Editing a nanobody against a MoaD/ThiS family protein

The target is a MoaD/ThiS family protein from Thermoprotei.

Target sequence: MNNFIKIKVRYLGSLSIEITSEEEYTFDQEISLRDLLKKLLERHEKLERVISSKGDLKPGYMMFINEIDYQLIGLDYVFKESSEIVIMPISHGGDI

Starting nanobody, numbered sequentially along its chain: EVQLVESGGGLVQAGGSLRLSCVASGITIERKAMAWYRQPPGNERDWVATIFGRSTIYADSVKGRFTVSRDNAKNTLYLQMNSLEPEDTATYYCWDFDDEIWGQGTLVTVSS

In silico complex, binder last:
């Protein structure tokens, strides 16, 4: 493994205030989307309402992997290259 | 000043179709996370559809009947609504997740 994989995580809507607007993770080994979500939860307890302990996205949220709906990719997807993940709420996104 | 302006609403019979437009000014909507929401009379605002990049996601209640799209040259978001039902009656709003901006809404009334 000669290269690191960098994963940028952006949080939009109310999540940008409750968690952070963005953060970056660096891995020296391959990681699955499921395991990445578990690591997000480990770093941010407030994500417990967004991410299950099993590394799944809870209802009420959307997630995109390089602008692709995660449901088309699957949680067992293994990152092969540096990527961007965007997480945002479905409901109340514009409840201002 | 950033604005989102919806249009295309009106009265339509059940089974009919409408196309809503959301014209943006002061921002470029290309590759932004944009959405349509609707507020039925006397109810809370409900999510309808989201577009981000080339990906689209729909609420189960509209899947297969509604299509969200974007014309980058016109800086306009569209919602094509087919097979309309009385339960689709609502004020429809477009939303920009990145800039957290609502439009003013356009009313759709579906008669039975």
């Amino acid at each position: 493994m000669n290269n690191f994989i960098k994963i940028k995580v952006r949080y939009l809507g109310s999540l940008s205030i409750e968690i952070t607007s963005e953060e970056e993770y660096t891995f020296d080994q391959e990681i699955s989307l499921r395991d990445l979500l578990k690591k997000l939860l480990e770093r941010h307890e407030k994500l417990e309402r967004v991410i299950s302990s099993k590394g799944d996205l809870k209802p009420g949220y959307m997630m995109f992997i390089n602008e692709i709906d995660y449901q088309l990719i699957g949680l067992d997807y293994v990152f092969k290259e540096s990527s961007e993940i965007v997480i945002m709420p479905i409901s109340h996104g514009g409840d201002i | 000043e950033v604005q989102l302006v919806e249009s295309g609403g009106g009265l339509v019979q059940a089974g009919g179709s409408l196309r809503l437009s959301c014209v943006a000014s002061g921002i470029t909507i290309e590759r932004k996370a944009m959405a349509w929401y609707r507020q039925p009379p006397g109810n809370e605002r409900d999510w309808v559809a989201t577009i981000f990049g080339r990906s689209t996601i729909y609420a189960d209640s509209v899947k297969g009947r509604f299509t969200v799209s974007r014309d980058n040259a016109k800086n306009t978001l569209y919602l094509q609504m087919n097979s309309l039902e009385p339960e689709d009656t609502a004020t429809y709003y477009c939303w920009d997740f990145d800039d957290e901006i609502w439009g003013q809404g356009t009313l759709v009334t579906v008669s039975s």

All structures and outcomes here are computed predictions, plausible but not confirmed by measurement.

What does Ser55Thr do in CDR2 of the starting nanobody? It is predicted to weaken binding, so the starting design remains the template, the best design so far on which each trial builds. Ser55 rests against target Phe64 and hydrogen bonds to the backbone of Glu67 and Asp69. Threonine loses the Asp69 bond, perhaps because its extra methyl group restricts where the hydroxyl can point.

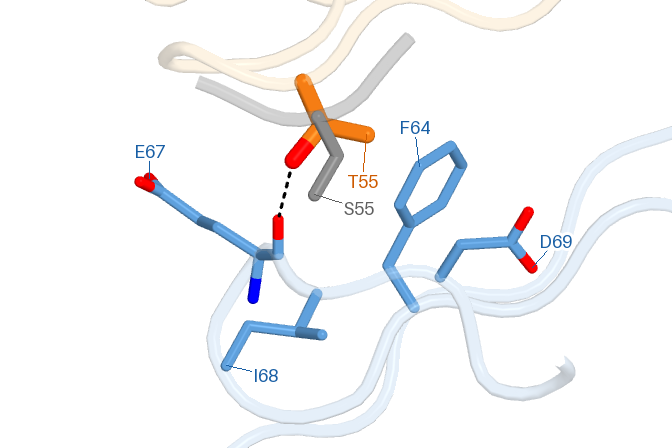
Ser55Thr, with the old side chain in gray, the new one in orange, and target Phe64, Glu67, Ile68 and Asp69 in blue. Dashes in these pictures mark polar contacts in a single prediction; only those that persist from model to model count as bonds in the text.

How does Ile29Leu in CDR1 fare? Predicted binding is about the same, and the template stays. Neither side chain makes a lasting contact with the target. Binder Trp95 and Trp102 each lose an interaction with target Gly94, at no evident cost.

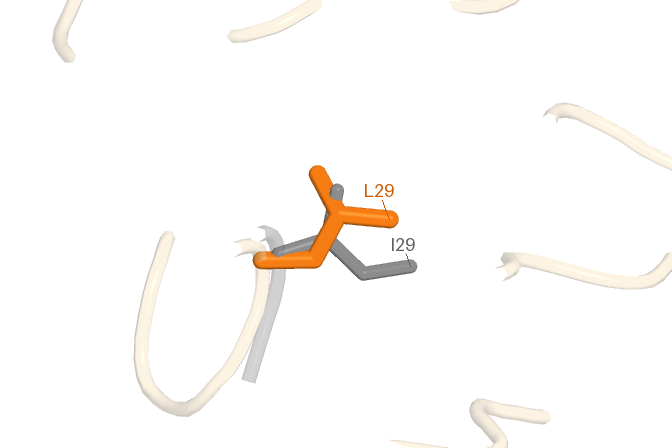
Ile29Leu, with no target residue near enough to be drawn.

What comes of Arg31His + Phe52Asn + Trp95Gln, one edit in each CDR? The modelled interaction gets much weaker. In the template, Arg31 forms a salt bridge with target Glu67, Phe52 lies against target Phe64, Glu67 and Val86, and Trp95 covers target Gly93 and Gly94. The variant cannot be placed reliably on the target. Losing a charge and two large aromatic groups is a plausible cause, but no single edit can be blamed.

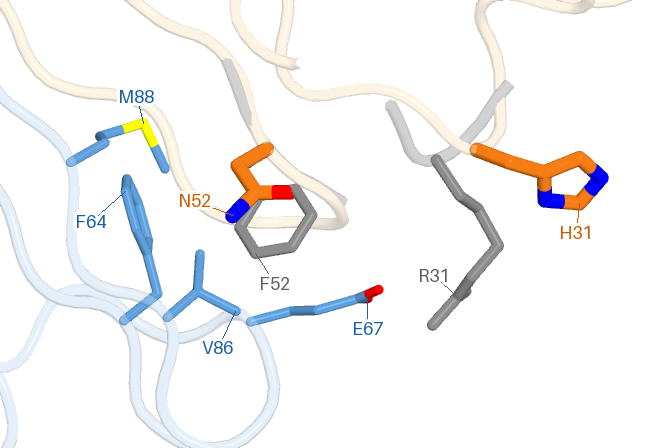
Phe52Asn and Arg31His, overlaid on the template's pose, with target Phe64, Glu67, Val86 and Met88.

What about Thr50Tyr in CDR2? It is expected to hurt badly. The compact threonine sits against target Met62, whereas the tyrosine variant has no dependable bound position. The site probably cannot accommodate a large ring.

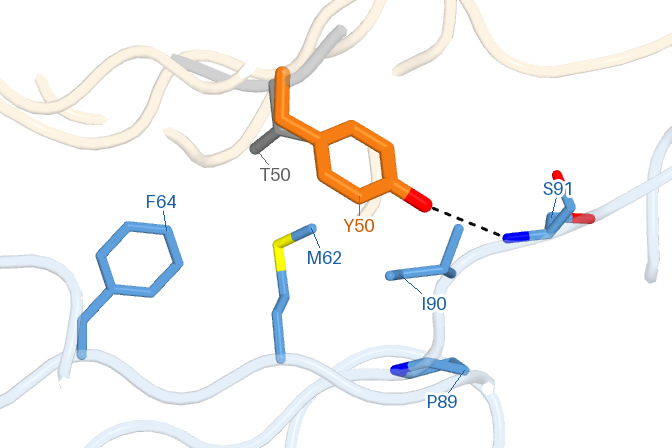
Thr50Tyr beside target Met62, Phe64, Pro89 and Ile90.

How does Ala33Ser in CDR1 affect the design? The nanobody is predicted to bind far more weakly. The methyl group of Ala33 touches target Met88, and with serine the arrangement of the complex becomes uncertain. A hydroxyl here may have to shed water without finding a hydrogen-bond partner on the greasy methionine.

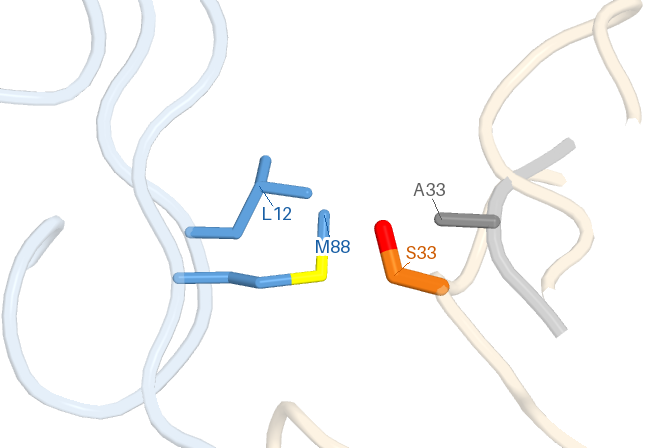
Ala33Ser with target Leu12 and Met88.

What happens with Phe97Ile in CDR3? The edit is predicted to be harmless, but brings no gain and is not kept. Phe97 presses against target Met62 and Met88, while isoleucine only grazes Leu12, Gly13 and Met88. Binder Trp95 also leaves target Gly93 and Gly94, and binder Asp98 loses its salt bridge to target Arg10. The contacts do not explain why these losses cost so little.

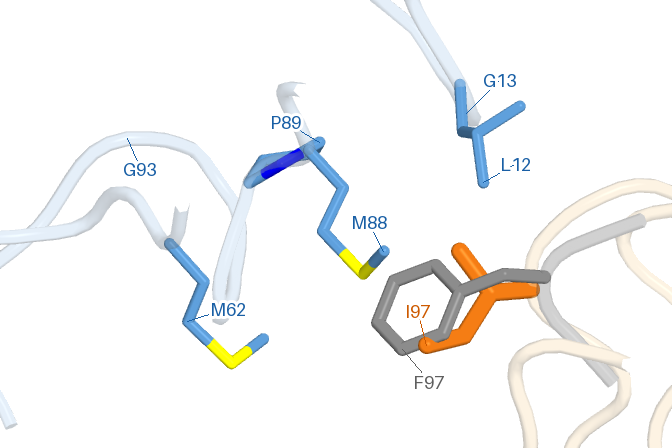
Phe97Ile among target Leu12, Gly13, Met62 and Met88.

What does Asp98Asn + Asp99Gly + Glu100Leu do to CDR3? It is predicted to strengthen binding greatly, and this variant becomes the template. Glu100 only brushes target Gly13 and Ser16, but Leu100 settles against Gly13 and the helix residue Ile17. Asn98 gives up the salt bridge to target Arg10, and position 99 has no stable contact before or after. Elsewhere, binder Phe97 gains a backbone-to-backbone hydrogen bond with target Gly13, and framework Tyr37 reaches target Ile96. Binder Ser55 loses its bond to target Asp69, and Trp95 leaves target Gly93 and Gly94. A nonpolar partner for Ile17, less negative charge and a more flexible loop could all contribute, and this trial cannot separate them.

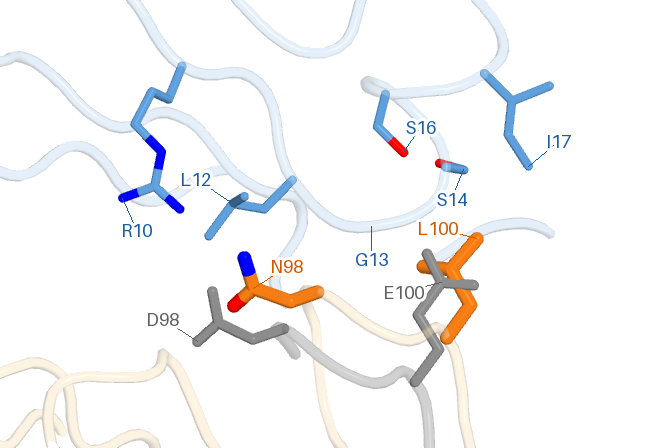
Glu100Leu and Asp98Asn with target Arg10, Leu12, Gly13 and Ile17.

How does Ile57Val in CDR2 fare? The modelled interaction gets stronger, and Val57 joins the template. Both side chains touch target Met62, Phe64 and Asp69, so the contacts alone do not explain the gain. Valine, one carbon smaller, may fit the same patch with less crowding.

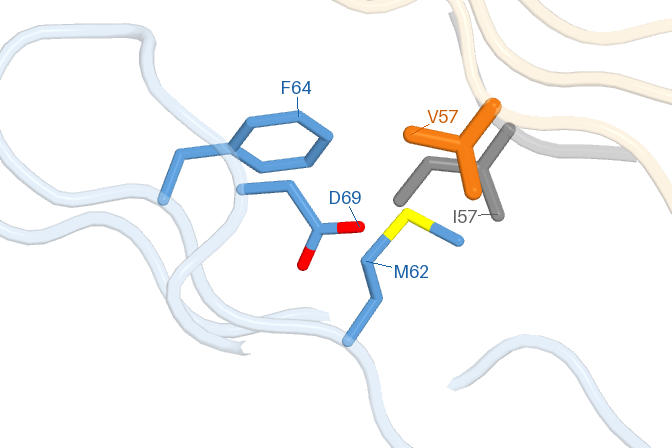
Ile57Val against target Met62, Phe64 and Asp69.

What follows from Val57Ile + Asn98Asp + Leu100Glu? The design is predicted to bind much more weakly. Position 57 keeps its partners and Asp98 regains the salt bridge to target Arg10, but Glu100 loses target Ile17. The backbone bond from binder Phe97 to target Gly13 also goes, as do the contacts of binder Tyr37 and Trp95 with target Ile96. Only Gly99 remains of the adopted edits, so it seems insufficient on its own.

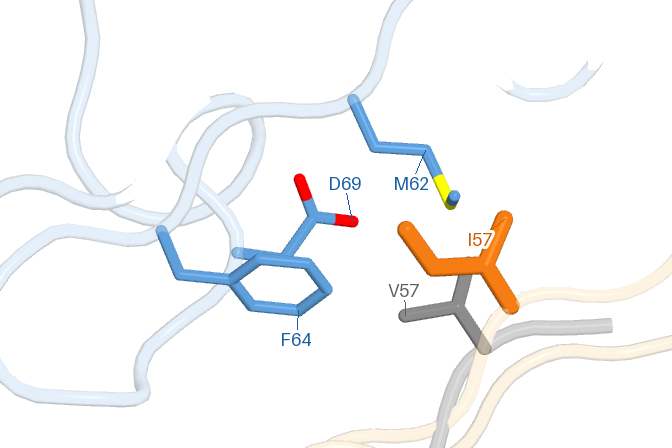
Val57Ile beside target Met62, Phe64 and Asp69.

What is the effect of Arg31Lys in CDR1? The modelled interaction is essentially unchanged, and the template keeps arginine. Lysine preserves the positive charge but not the salt bridge to target Glu67, which suggests that this bridge contributes little.

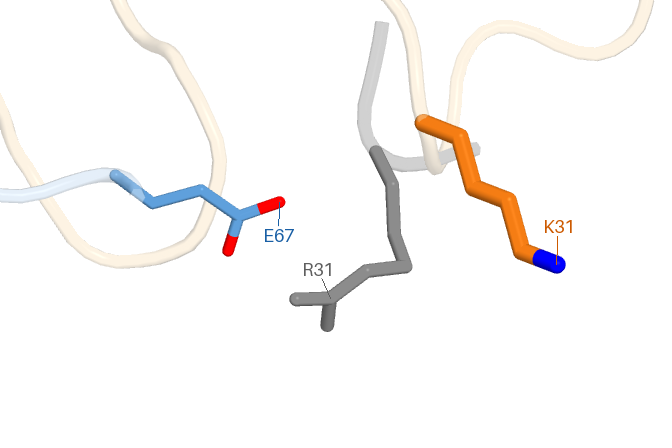
Arg31Lys with target Glu67.

And Arg31Leu + Ser55Gly + Trp95Tyr? Together they are predicted to be very harmful. Leu31 cannot form the salt bridge to target Glu67, and Gly55 loses both the contact with target Phe64 and the bond to the Glu67 backbone. Trp95 rests on target Ile96 in this template, but the smaller tyrosine hardly reaches it. Binder Tyr37 also loses its hydrogen bond to the backbone of target Ile90. These losses may add up, though their shares are unknown.

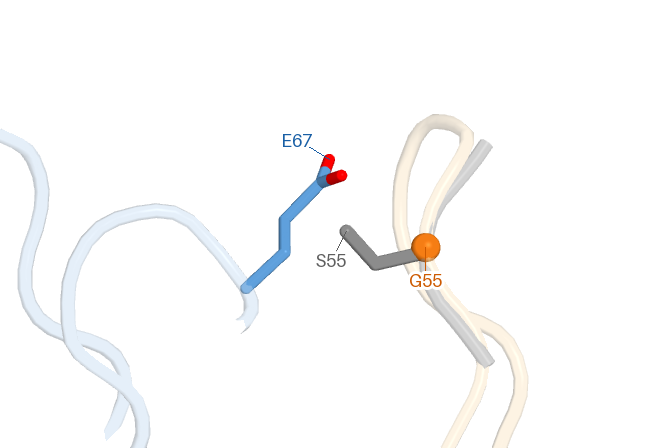
Ser55Gly near target Glu67, with the old binder overlaid on the new pose.

How does Val57Ile + Phe97Gly + Leu100Val turn out? The modelled interaction gets far weaker. Gly97 keeps the backbone bond to target Gly13 but has no side chain to cover Leu12 and Met88. Val100 loses target Gly13 and Ile17, and Ile57 loses Met62. Reduced nonpolar contact is a likely cause, although no one edit is isolated.

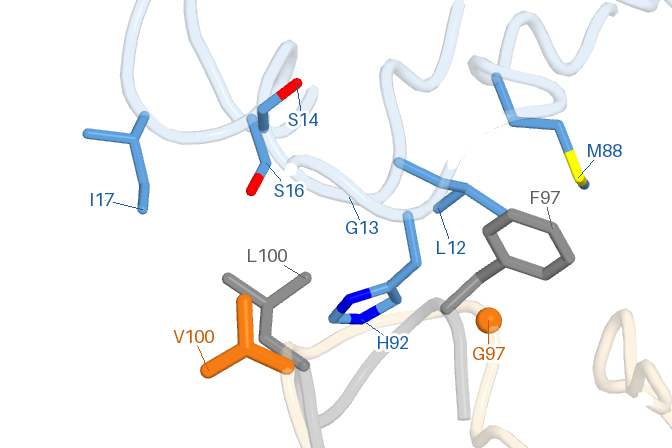
Phe97Gly and Leu100Val with target Leu12, Gly13, Ile17 and Met88.

What does Leu100Tyr do in CDR3? It is expected to hurt. Tyrosine retains leucine's contacts with target Gly13 and Ile17, touches Ser14, and hydrogen bonds to Ser16 and the Gly13 backbone. These added contacts do not explain the result. Possibly the rigid ring fits less comfortably than leucine, and its hydrogen bonds merely replace those with water.

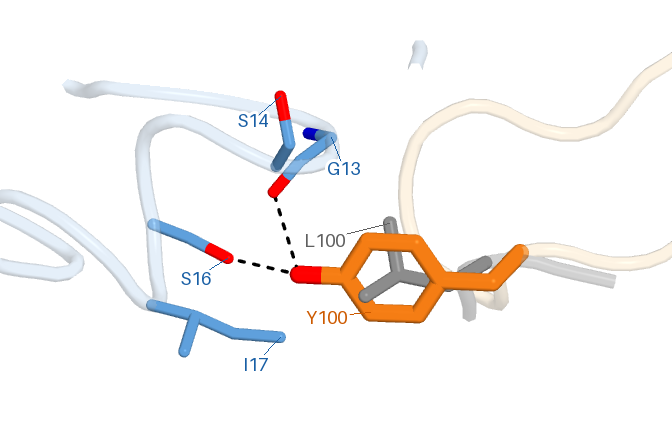
Leu100Tyr beside target Gly13, Ser14, Ser16 and Ile17.

What comes of Arg31Phe + Ala33Gly + Phe52Tyr? The combination is predicted to weaken binding. Phe31 loses the salt bridge to target Glu67, though binder Lys32 takes it up, and Gly33 loses target Met88. Tyr52 keeps the old ring's partners, adds target Leu12 and Met88, and hydrogen bonds to Arg10 and Glu84. Meanwhile binder Val57 leaves target Met62, and Tyr37 and Trp95 leave target Ile96. The losses appear to outweigh the gains, but the effect of tyrosine alone is unknown.

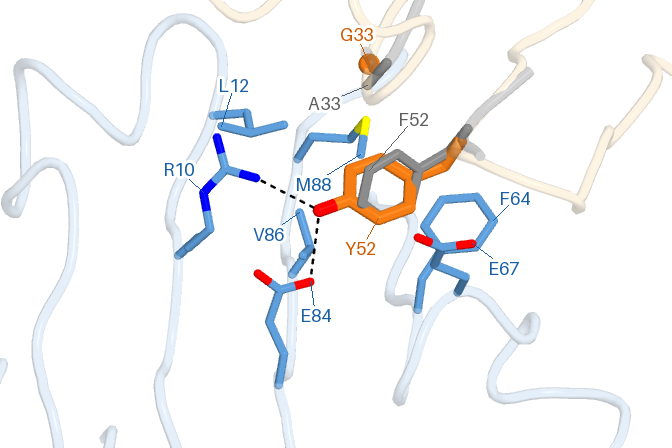
Phe52Tyr and Ala33Gly with target Arg10, Leu12, Phe64, Glu84 and Met88.

How about Phe52Trp in CDR2? The nanobody is predicted to bind far more weakly. Phenylalanine lies on target Phe64, Glu67 and Val86, while tryptophan yields no trustworthy placement of the binder. Its double ring is probably too bulky for this spot.

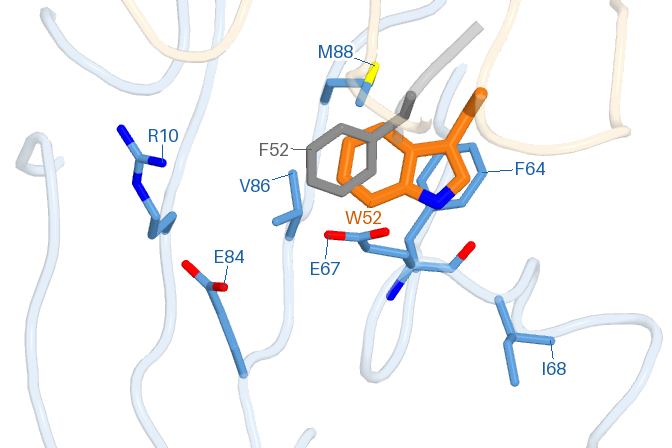
Phe52Trp among target Phe64, Glu67, Val86 and Met88.

What happens with Phe52Tyr + Val57Ala + Leu100Met? This set is expected to hurt greatly. Tyr52 and Met100 keep their predecessors' partners, but Ala57 holds only target Met62, losing Phe64 and Asp69. The binder shifts, its Tyr37 loses target Ile90 and Ile96, and its Trp47 loses Met62. Alanine may leave the patch underfilled, although the other edits could also drive the shift.

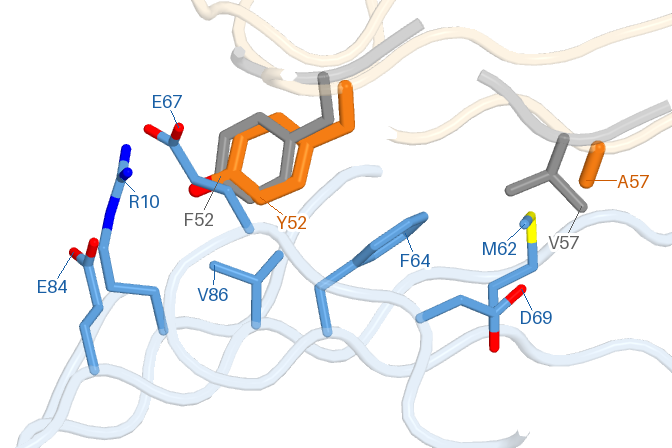
Phe52Tyr and Val57Ala with target Met62, Phe64, Glu67, Asp69 and Val86.

What does Thr50Pro do in CDR2? It is predicted to weaken binding sharply. Where threonine rests on target Met62, proline only skims Met62 and Ile90. Binder Ala33 loses target Met88, and Tyr37 and Trp95 lose target Ile96, with new contacts at target Gly93 apparently failing to compensate. Proline lacks a backbone NH and may distort the strand that carries it.

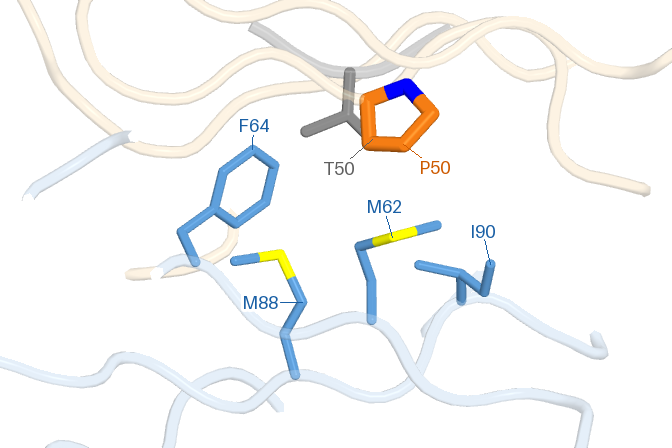
Thr50Pro beside target Met62, Phe64, Met88 and Ile90.

Which design is best overall? It is the template carrying Ile57Val + Asp98Asn + Asp99Gly + Glu100Leu, which has a confidently modelled interface and is predicted to bind far more tightly than the starting nanobody.

Final sequence: EVQLVESGGGLVQAGGSLRLSCVASGITIERKAMAWYRQPPGNERDWVATIFGRSTVYADSVKGRFTVSRDNAKNTLYLQMNSLEPEDTATYYCWDFNGLIWGQGTLVTVSS

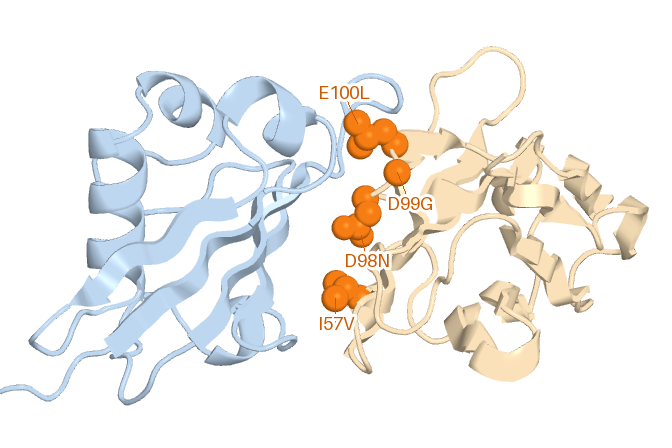
The final complex, with the target in pale blue, the binder in pale orange and the side chains that differ from the start as orange spheres.

What does this target want from a binder? The predictions favor closely sized, mostly nonpolar side chains over its strand residues Met62, Phe64, Val86 and Met88. On the binder, that means a tiny Ala33, a compact Thr50 and Val57, and a single aromatic ring at Phe52, with a small Ser55 bonding to the backbone of target Glu67. Binder Tyr37, Trp47, Trp95 and Trp102 supply aromatic contacts around target Ile90 and Ile96, though none is tested alone. In CDR3, the predictions favor the uncharged Asn98, Gly99 and Leu100 as a set, with leucine against target Gly13 and Ile17 and the backbone of binder Phe97 bonded to Gly13.

They disfavor a bulky ring or proline at binder position 50, a hydroxyl at 33, tryptophan at 52, threonine at 55, tyrosine at 100, and the acidic starting CDR3. Salt bridges to target Arg10 and Glu67 appear dispensable, and a good fit seems to matter more than added polar contacts.